# Nanobody design against acireductone dioxygenase

The target is the Fe(2+)-requiring acireductone dioxygenase from Rhipicephalinae.

Target sequence: MVPKPDNKLTAWYVNEPDKVLDAQRIKQIIGDGAEFYETSSYEDAVAVLECIRQRKKIRYEDRLHLSPHKDDYVSMTDMFRREHKHPDEEVRYFERGTGFLDVRDKSDRWLRVQVQAGHLLVLPPQIYHRFSPATQQEEIVVHRLFEDVDTWTADFRDEEGDSSN

Starting nanobody, numbered sequentially rather than by an antibody scheme: DVQLVESGGGLVQPGGSLRLSCAASGFNFPKYTMGWFRQAPGKEREFIGAIKRPFSNIFYAVSVKGRFTISRDNSKNTLYLQMNSLRPEDTAVYYCAASRGERFRDEKYGYWGQGTLVTVSS

Predicted starting complex, target first:
């Protein structure tokens, strides 16, 4: 059973929201090591995740649940909105909800990738990014897969002197 | 004095279940990231999983995901490991560990328990 490619991954530069980019263009911008999968069911996602686990030597996973009904929603979303990077590549599978994964391109511009349930993304190491739910009431469930437990720890970007918007 | 004391180890048949406890004292338990490790004879210590501070997410090694559940009770200063569907390869000494930060890789700076033996054998 092969996933259908009808769950389109889209993005736009935050300064140019009317110019919507497709997955092919997103991959060109982010560069080598970026991978995107548009799965149609949890069963399809499990098959892709198993291949990734073996190919990427994944040893650790978590399941992140951002819920506006939990006491930690504001503090968790505030932390994820802070620009950060990880030393190794990170795999994210979105089980539930819609959000914005913003990624710095090579010119340090924000590319906003709209992610939703069924999307699976592989982010290259050392790429600055941030994340927010689509709304303040959006519930997000995301699975994150790592080779090393220290990928779990974010390296936050120094705000002094940087050009982030 | 910081103390982490594991208990609940023992002999169990394959497919069985076991619940480990780690009683903590001498530090501000709710502020620490708490984790489980194991070491099989002749092998290096393996990280099993952790409950990260300050958030409620829990992560696991893929070797135990779906079979093991980590939880904590801050009112009792106790960390738990519920182990289900046990296999012979789960045989090891199980250690709890505490870190003020988010890392367990630098063992010189973390706190460790004495371990409790789990044997999975028919």

All structures and binding outcomes here are predicted from modeled target–binder complexes, not measured.

## 1. F59N

Summary for F59N: a predicted setback. In the parent, the best design so far, CDR2 residue Phe59 rests against the target's Asp62, Val149 and Trp152. The variant has no reliable pose, but a small polar amide probably cannot cover this largely nonpolar patch as the ring does.

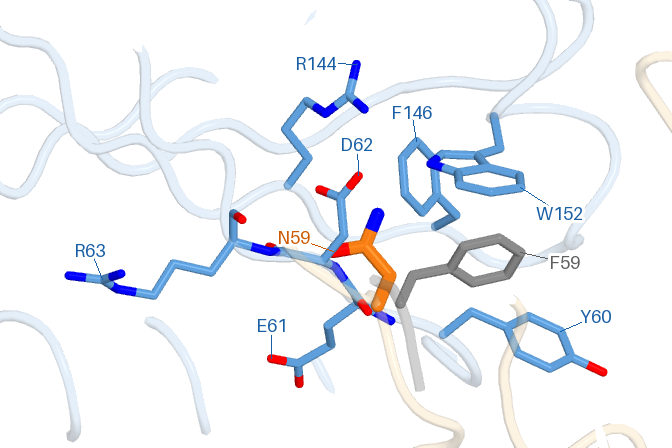
F59N overlaid on the parent's pose, with the old side chain gray, the new one orange and target residues, including Asp62, Phe146 and Trp152, blue. Dashes in these pictures mark polar contacts in a single prediction; a bond that most other predictions lack is treated as absent in the text.

## 2. K52E, S56G, R105S

With K52E, S56G and R105S, predicted affinity decreases relative to the parent. The parent's Lys52 lies against target Trp152, its Ser56 hydrogen-bonds to target Asp72, and its Arg105, in CDR3, forms salt bridges with target Asp148 and Asp150. Losing these polar links may matter here, though the variant cannot be placed with confidence.

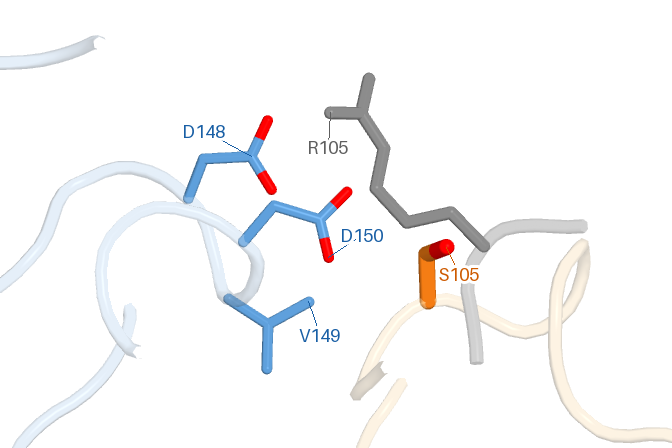
R105S overlaid on the parent's pose, beside target Asp148, Val149 and Asp150.

## 3. K52W, S56M

K52W with S56M is probably a worse binder, as modeled. Tryptophan adds bulk where lysine meets target Trp152, and methionine lacks serine's hydroxyl for bonding to target Asp72. Either could hurt, but the new contacts are uncertain.

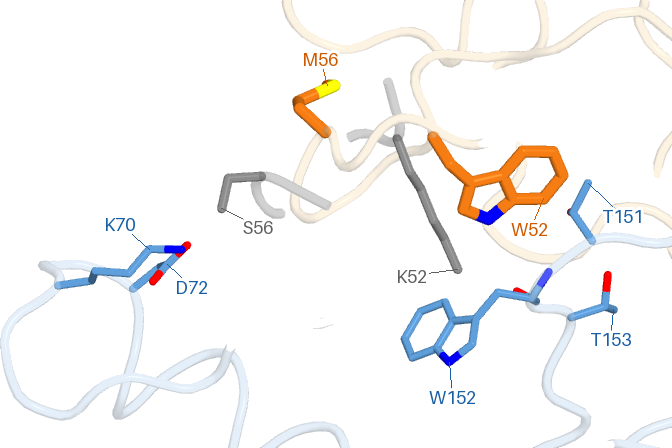
K52W and S56M near target Lys70, Asp72 and Trp152.

## 4. F55Q, N57D, I58Q

Summary for F55Q, N57D and I58Q: a computed setback. In the parent's CDR2, Phe55 covers the target's helical Ser75, Met76 and Met79. Binder Asn57 hydrogen-bonds to target Asp62, while binder Ile58 only grazes that strand. No dependable pose emerges, but plausible costs are the lost ring and a negative charge beside Asp62.

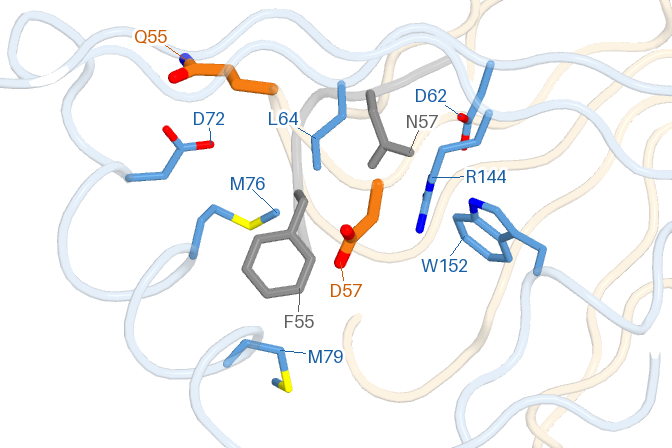
N57D and F55Q with target Asp62, Leu64, Met76 and Met79.

## 5. T33N, N57I, G110Q

With T33N, N57I and G110Q, predicted affinity increases greatly, and this variant becomes the parent. Binder position 57 gives up its hydrogen bond to target Asp62 and now nestles against target Met76 and Trp152 as well as Leu64. Neither position 33 in CDR1 nor 110 in CDR3 holds a steady target contact, before or after. A better hydrophobic fit at 57 is the likeliest explanation, although this step does not isolate it.

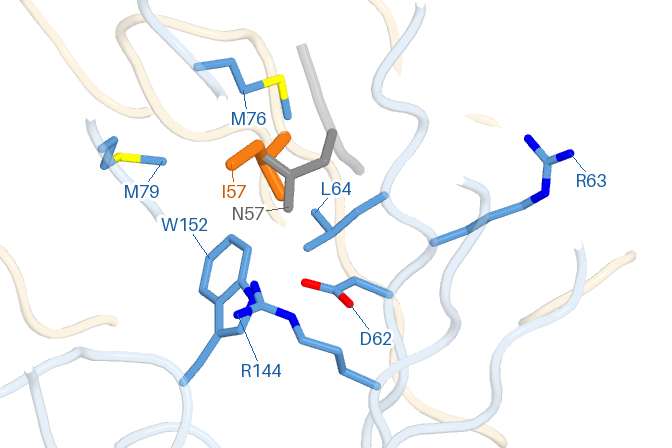
N57I among target Asp62, Leu64, Met76 and Trp152.

## 6. K52E, E102D, R105S

K52E, E102D and R105S give what is expected to be a far worse binder. The parent's Lys52 meets target Trp152, its Glu102 makes a backbone hydrogen bond to target Thr153, and its Arg105 pairs with target Asp150. The variant's placement is unresolved, but shedding positive charge near this acidic loop may be costly in this parent.

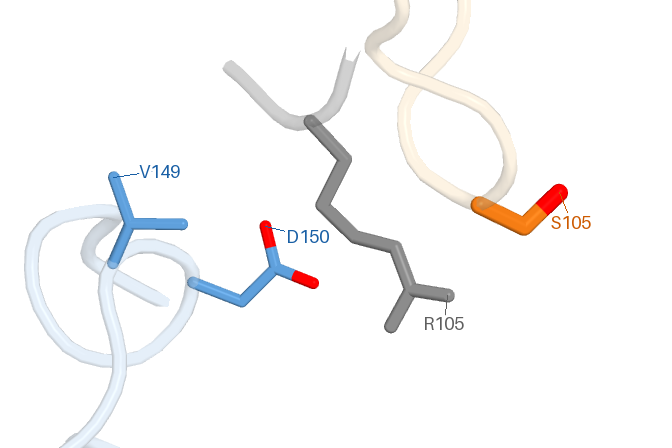
R105S overlaid on the parent's pose, beside target Val149 and Asp150.

## 7. I57N, F59H

Summary for I57N and F59H: a large predicted setback. Reverting binder Ile57 removes the nonpolar side chain facing target Leu64, Met76 and Trp152. Histidine puts a smaller, more polar ring where Phe59 spans target Tyr60 to Asp62, Val149 and Trp152. With no trustworthy pose, weakened hydrophobic packing remains an inference.

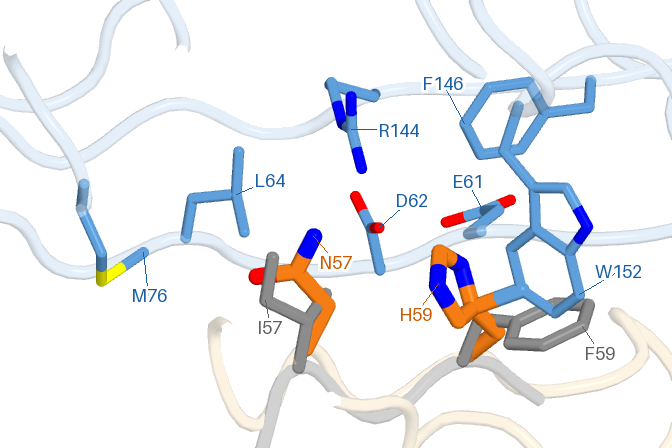
F59H and I57N with target Asp62, Leu64, Met76 and Trp152.

## 8. K52D, S99T, E102D

With K52D, S99T and E102D, predicted affinity roughly matches that of the parent, which is retained. Binder Asp52 still touches target Trp152, suggesting that this contact needs no positive charge. Binder Asp102 keeps the backbone hydrogen bond to target Thr153 and also packs against it. Neither side chain at CDR3 position 99 steadily engages the target.

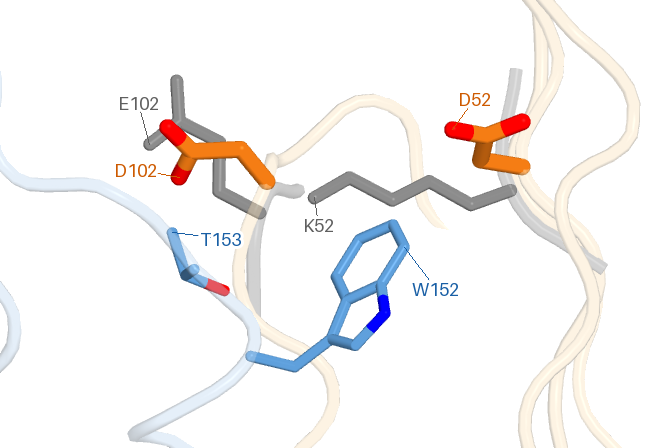
E102D and K52D with target Trp152 and Thr153.

## 9. F55M, R105K

F55M with R105K is modeled as a far worse binder. Binder Met55 retains target Met76 and Met79 but loses the ring's contacts with Asp72 and Ser75. Binder Lys105, though still positive, does not maintain arginine's salt bridge to target Asp150. Both replacements look conservative, yet each sheds contacts, and either could be responsible.

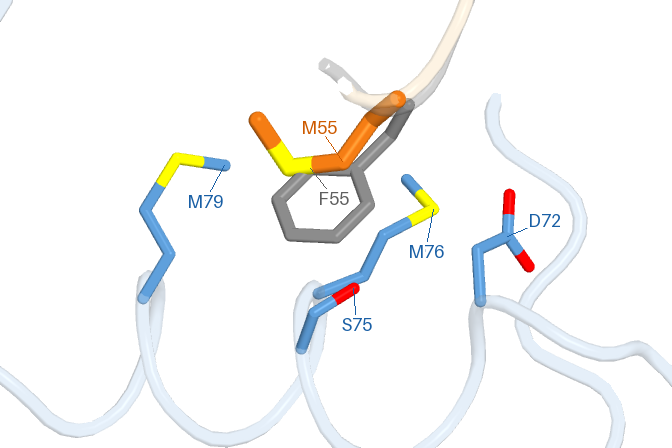
F55M beside target Asp72, Ser75, Met76 and Met79.

## 10. F55I, R103S, R105S

Summary for F55I, R103S and R105S: a large computed setback. The parent's Arg103 and Arg105 form salt bridges with target Asp155 and Asp150, respectively, which serine cannot do. Isoleucine also replaces the flat ring against the target's helix. All may contribute, but the variant's binding geometry is unclear.

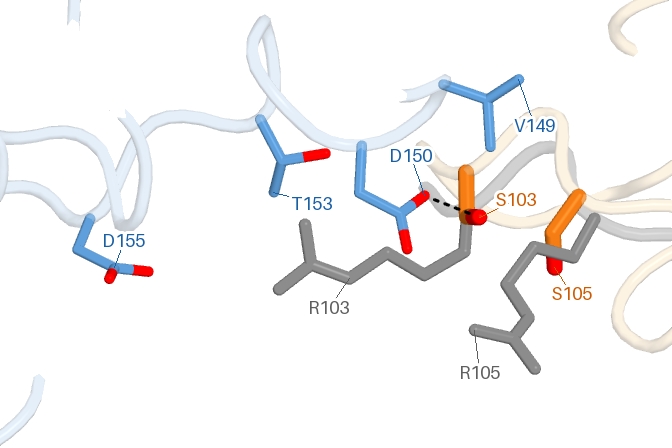
R103S and R105S with target Asp150, Thr153 and Asp155.

## 11. K52E, R105S

With K52E and R105S, predicted affinity falls far below the parent's, so the drop in step 6 does not require E102D. No convincing pose is found. Because step 8 tolerates an acid at binder position 52, next to target Trp152, the lost salt bridge to target Asp150 is the stronger suspect in this parent.

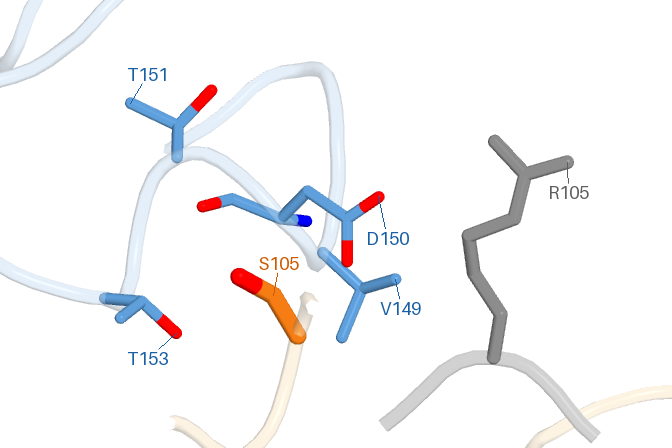
R105S overlaid on the parent's pose, near target Val149, Asp150, Thr151 and Thr153.

## 12. F55M, E102D, R103P

F55M, E102D and R103P are expected to make a far worse binder. The ring on the target's helix is gone, and proline both removes the salt bridge to target Asp155 and may distort CDR3. These seem likelier causes than E102D, tolerated in step 8, although the modeled complex is too uncertain to tell.

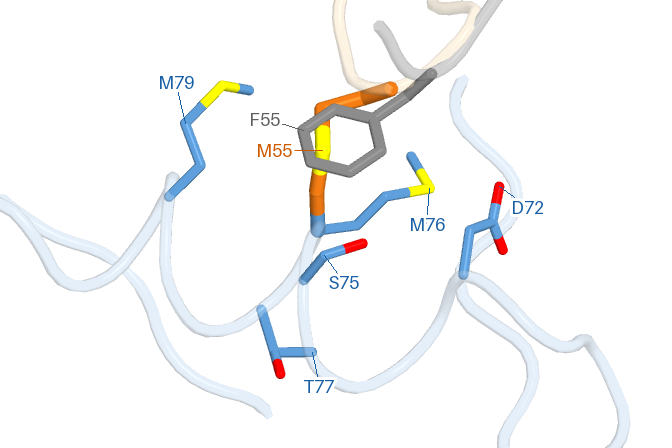
F55M near target Asp72, Ser75, Met76 and Met79.

## 13. Y109F

Summary for Y109F: a predicted improvement, carried forward into the new parent. The replacement removes a hydroxyl from CDR3. Neither tyrosine nor phenylalanine here makes a lasting contact with the target, so the contacts do not explain the gain.

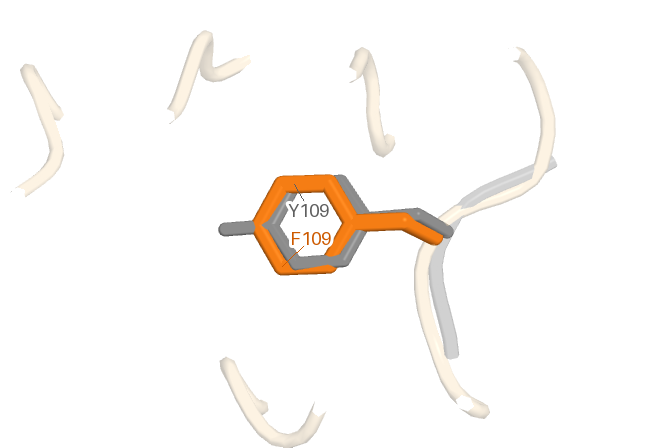
Y109F, with no target residue close enough to be drawn.

## 14. A50V, I58V, R103H

With A50V, I58V and R103H, predicted affinity decreases relative to the parent. Binder Arg103 hydrogen-bonds to the backbone of target Asp150, leans on Thr153 and pairs with Asp155, whereas the shorter, mostly neutral histidine only brushes Asp150 and Thr153. This is plausibly the main cost. In CDR2, Val50 loses alanine's faint contact with target Trp152, and position 58 stays peripheral.

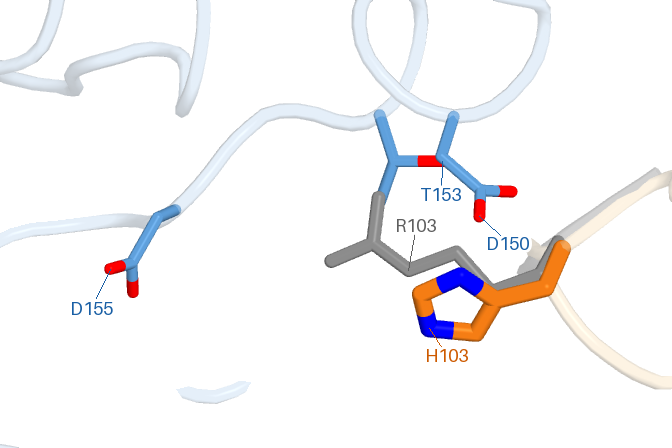
R103H with target Asp150, Thr153 and Asp155.

## 15. E102D, D106E

E102D with D106E is probably a better binder, as modeled, and becomes the parent. Binder Asp102 keeps glutamate's backbone hydrogen bond and packing with target Thr153, while neither acid at CDR3 position 106 has a steady target partner. Binder Arg103 even loses its hydrogen bond to the backbone of target Asp150, so the contacts leave the gain unexplained.

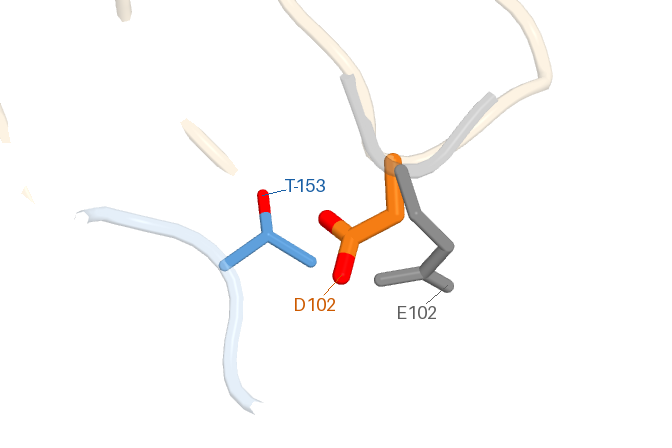
E102D beside target Thr153.

## 16. K52E, G101S, R105S

Summary for K52E, G101S and R105S: a roughly neutral change in predicted binding, so the parent stays. Binder Glu52 still meets target Trp152, and position 101 remains without a steady contact. Binder Ser105 loses the salt bridges to target Asp148 and Asp150, while binder Phe59 shifts from target Tyr60 and Glu61 to Asp62. The contrast with step 11 suggests that G101S or the replacements adopted since then offset the loss, though the contacts do not establish how.

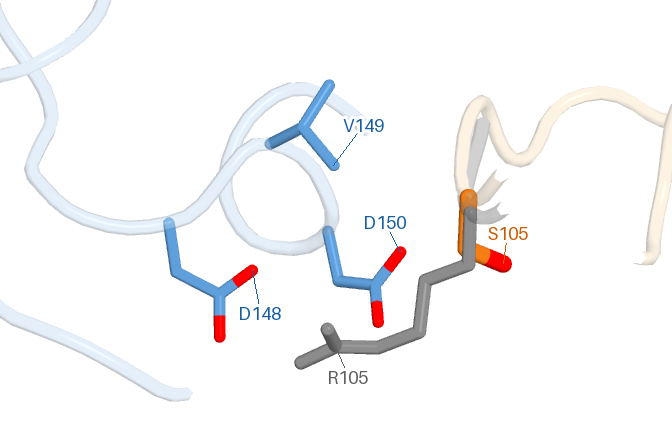
R105S with target Asp148, Val149 and Asp150.

## The best design

The variant from step 15 is the best overall, carrying T33N, N57I, E102D, D106E, Y109F and G110Q. It is predicted to bind far better than the starting nanobody, with a confidently modeled interface.

Final sequence: DVQLVESGGGLVQPGGSLRLSCAASGFNFPKYNMGWFRQAPGKEREFIGAIKRPFSIIFYAVSVKGRFTISRDNSKNTLYLQMNSLRPEDTAVYYCAASRGDRFREEKFQYWGQGTLVTVSS

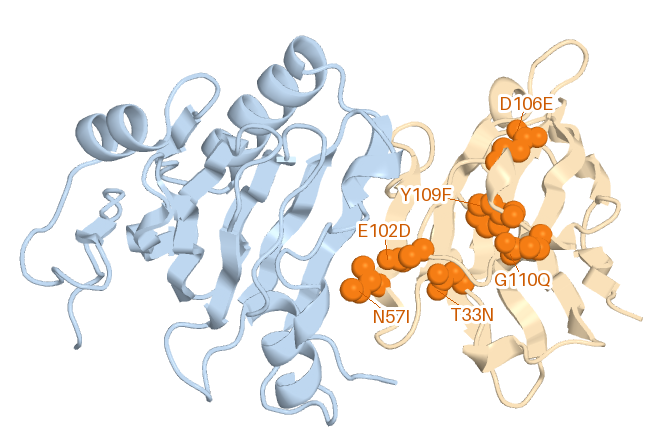
The final complex, with the target pale blue, the binder pale orange and side chains that differ from the start as orange spheres.

## What this target wants from a binder

The predictions favor a hydrophobic CDR2. That means phenylalanine at 55 against the target's helical Met76 and Met79, isoleucine at 57 among target Leu64, Met76 and Trp152, and phenylalanine at 59 against target Phe146, Val149 and Trp152. Binder Ala50, Lys52 and Phe104 also surround that tryptophan, and position 52 can accept an acid in some backgrounds.

In CDR3, they favor long, positive side chains facing the target's acidic residues: Arg103 for target Asp155, and Arg105 for target Asp148 and Asp150. Binder Phe109 and the Asp102–Glu106 combination are also preferred, for reasons the contacts do not reveal.

The framework contributes contacts that no step tests. Binder Tyr60 and Val62 form backbone hydrogen bonds with target Glu61 and Arg59, respectively, binder Phe47 rests on target Tyr60, and binder Lys65 forms a salt bridge with target Glu61.

The predictions disfavor polar side chains at binder positions 57 and 59 and the loss of Phe55 or Arg103, although only F59N is tested alone among these. Arg105 is safer kept, since its removal is tolerated in just one combination.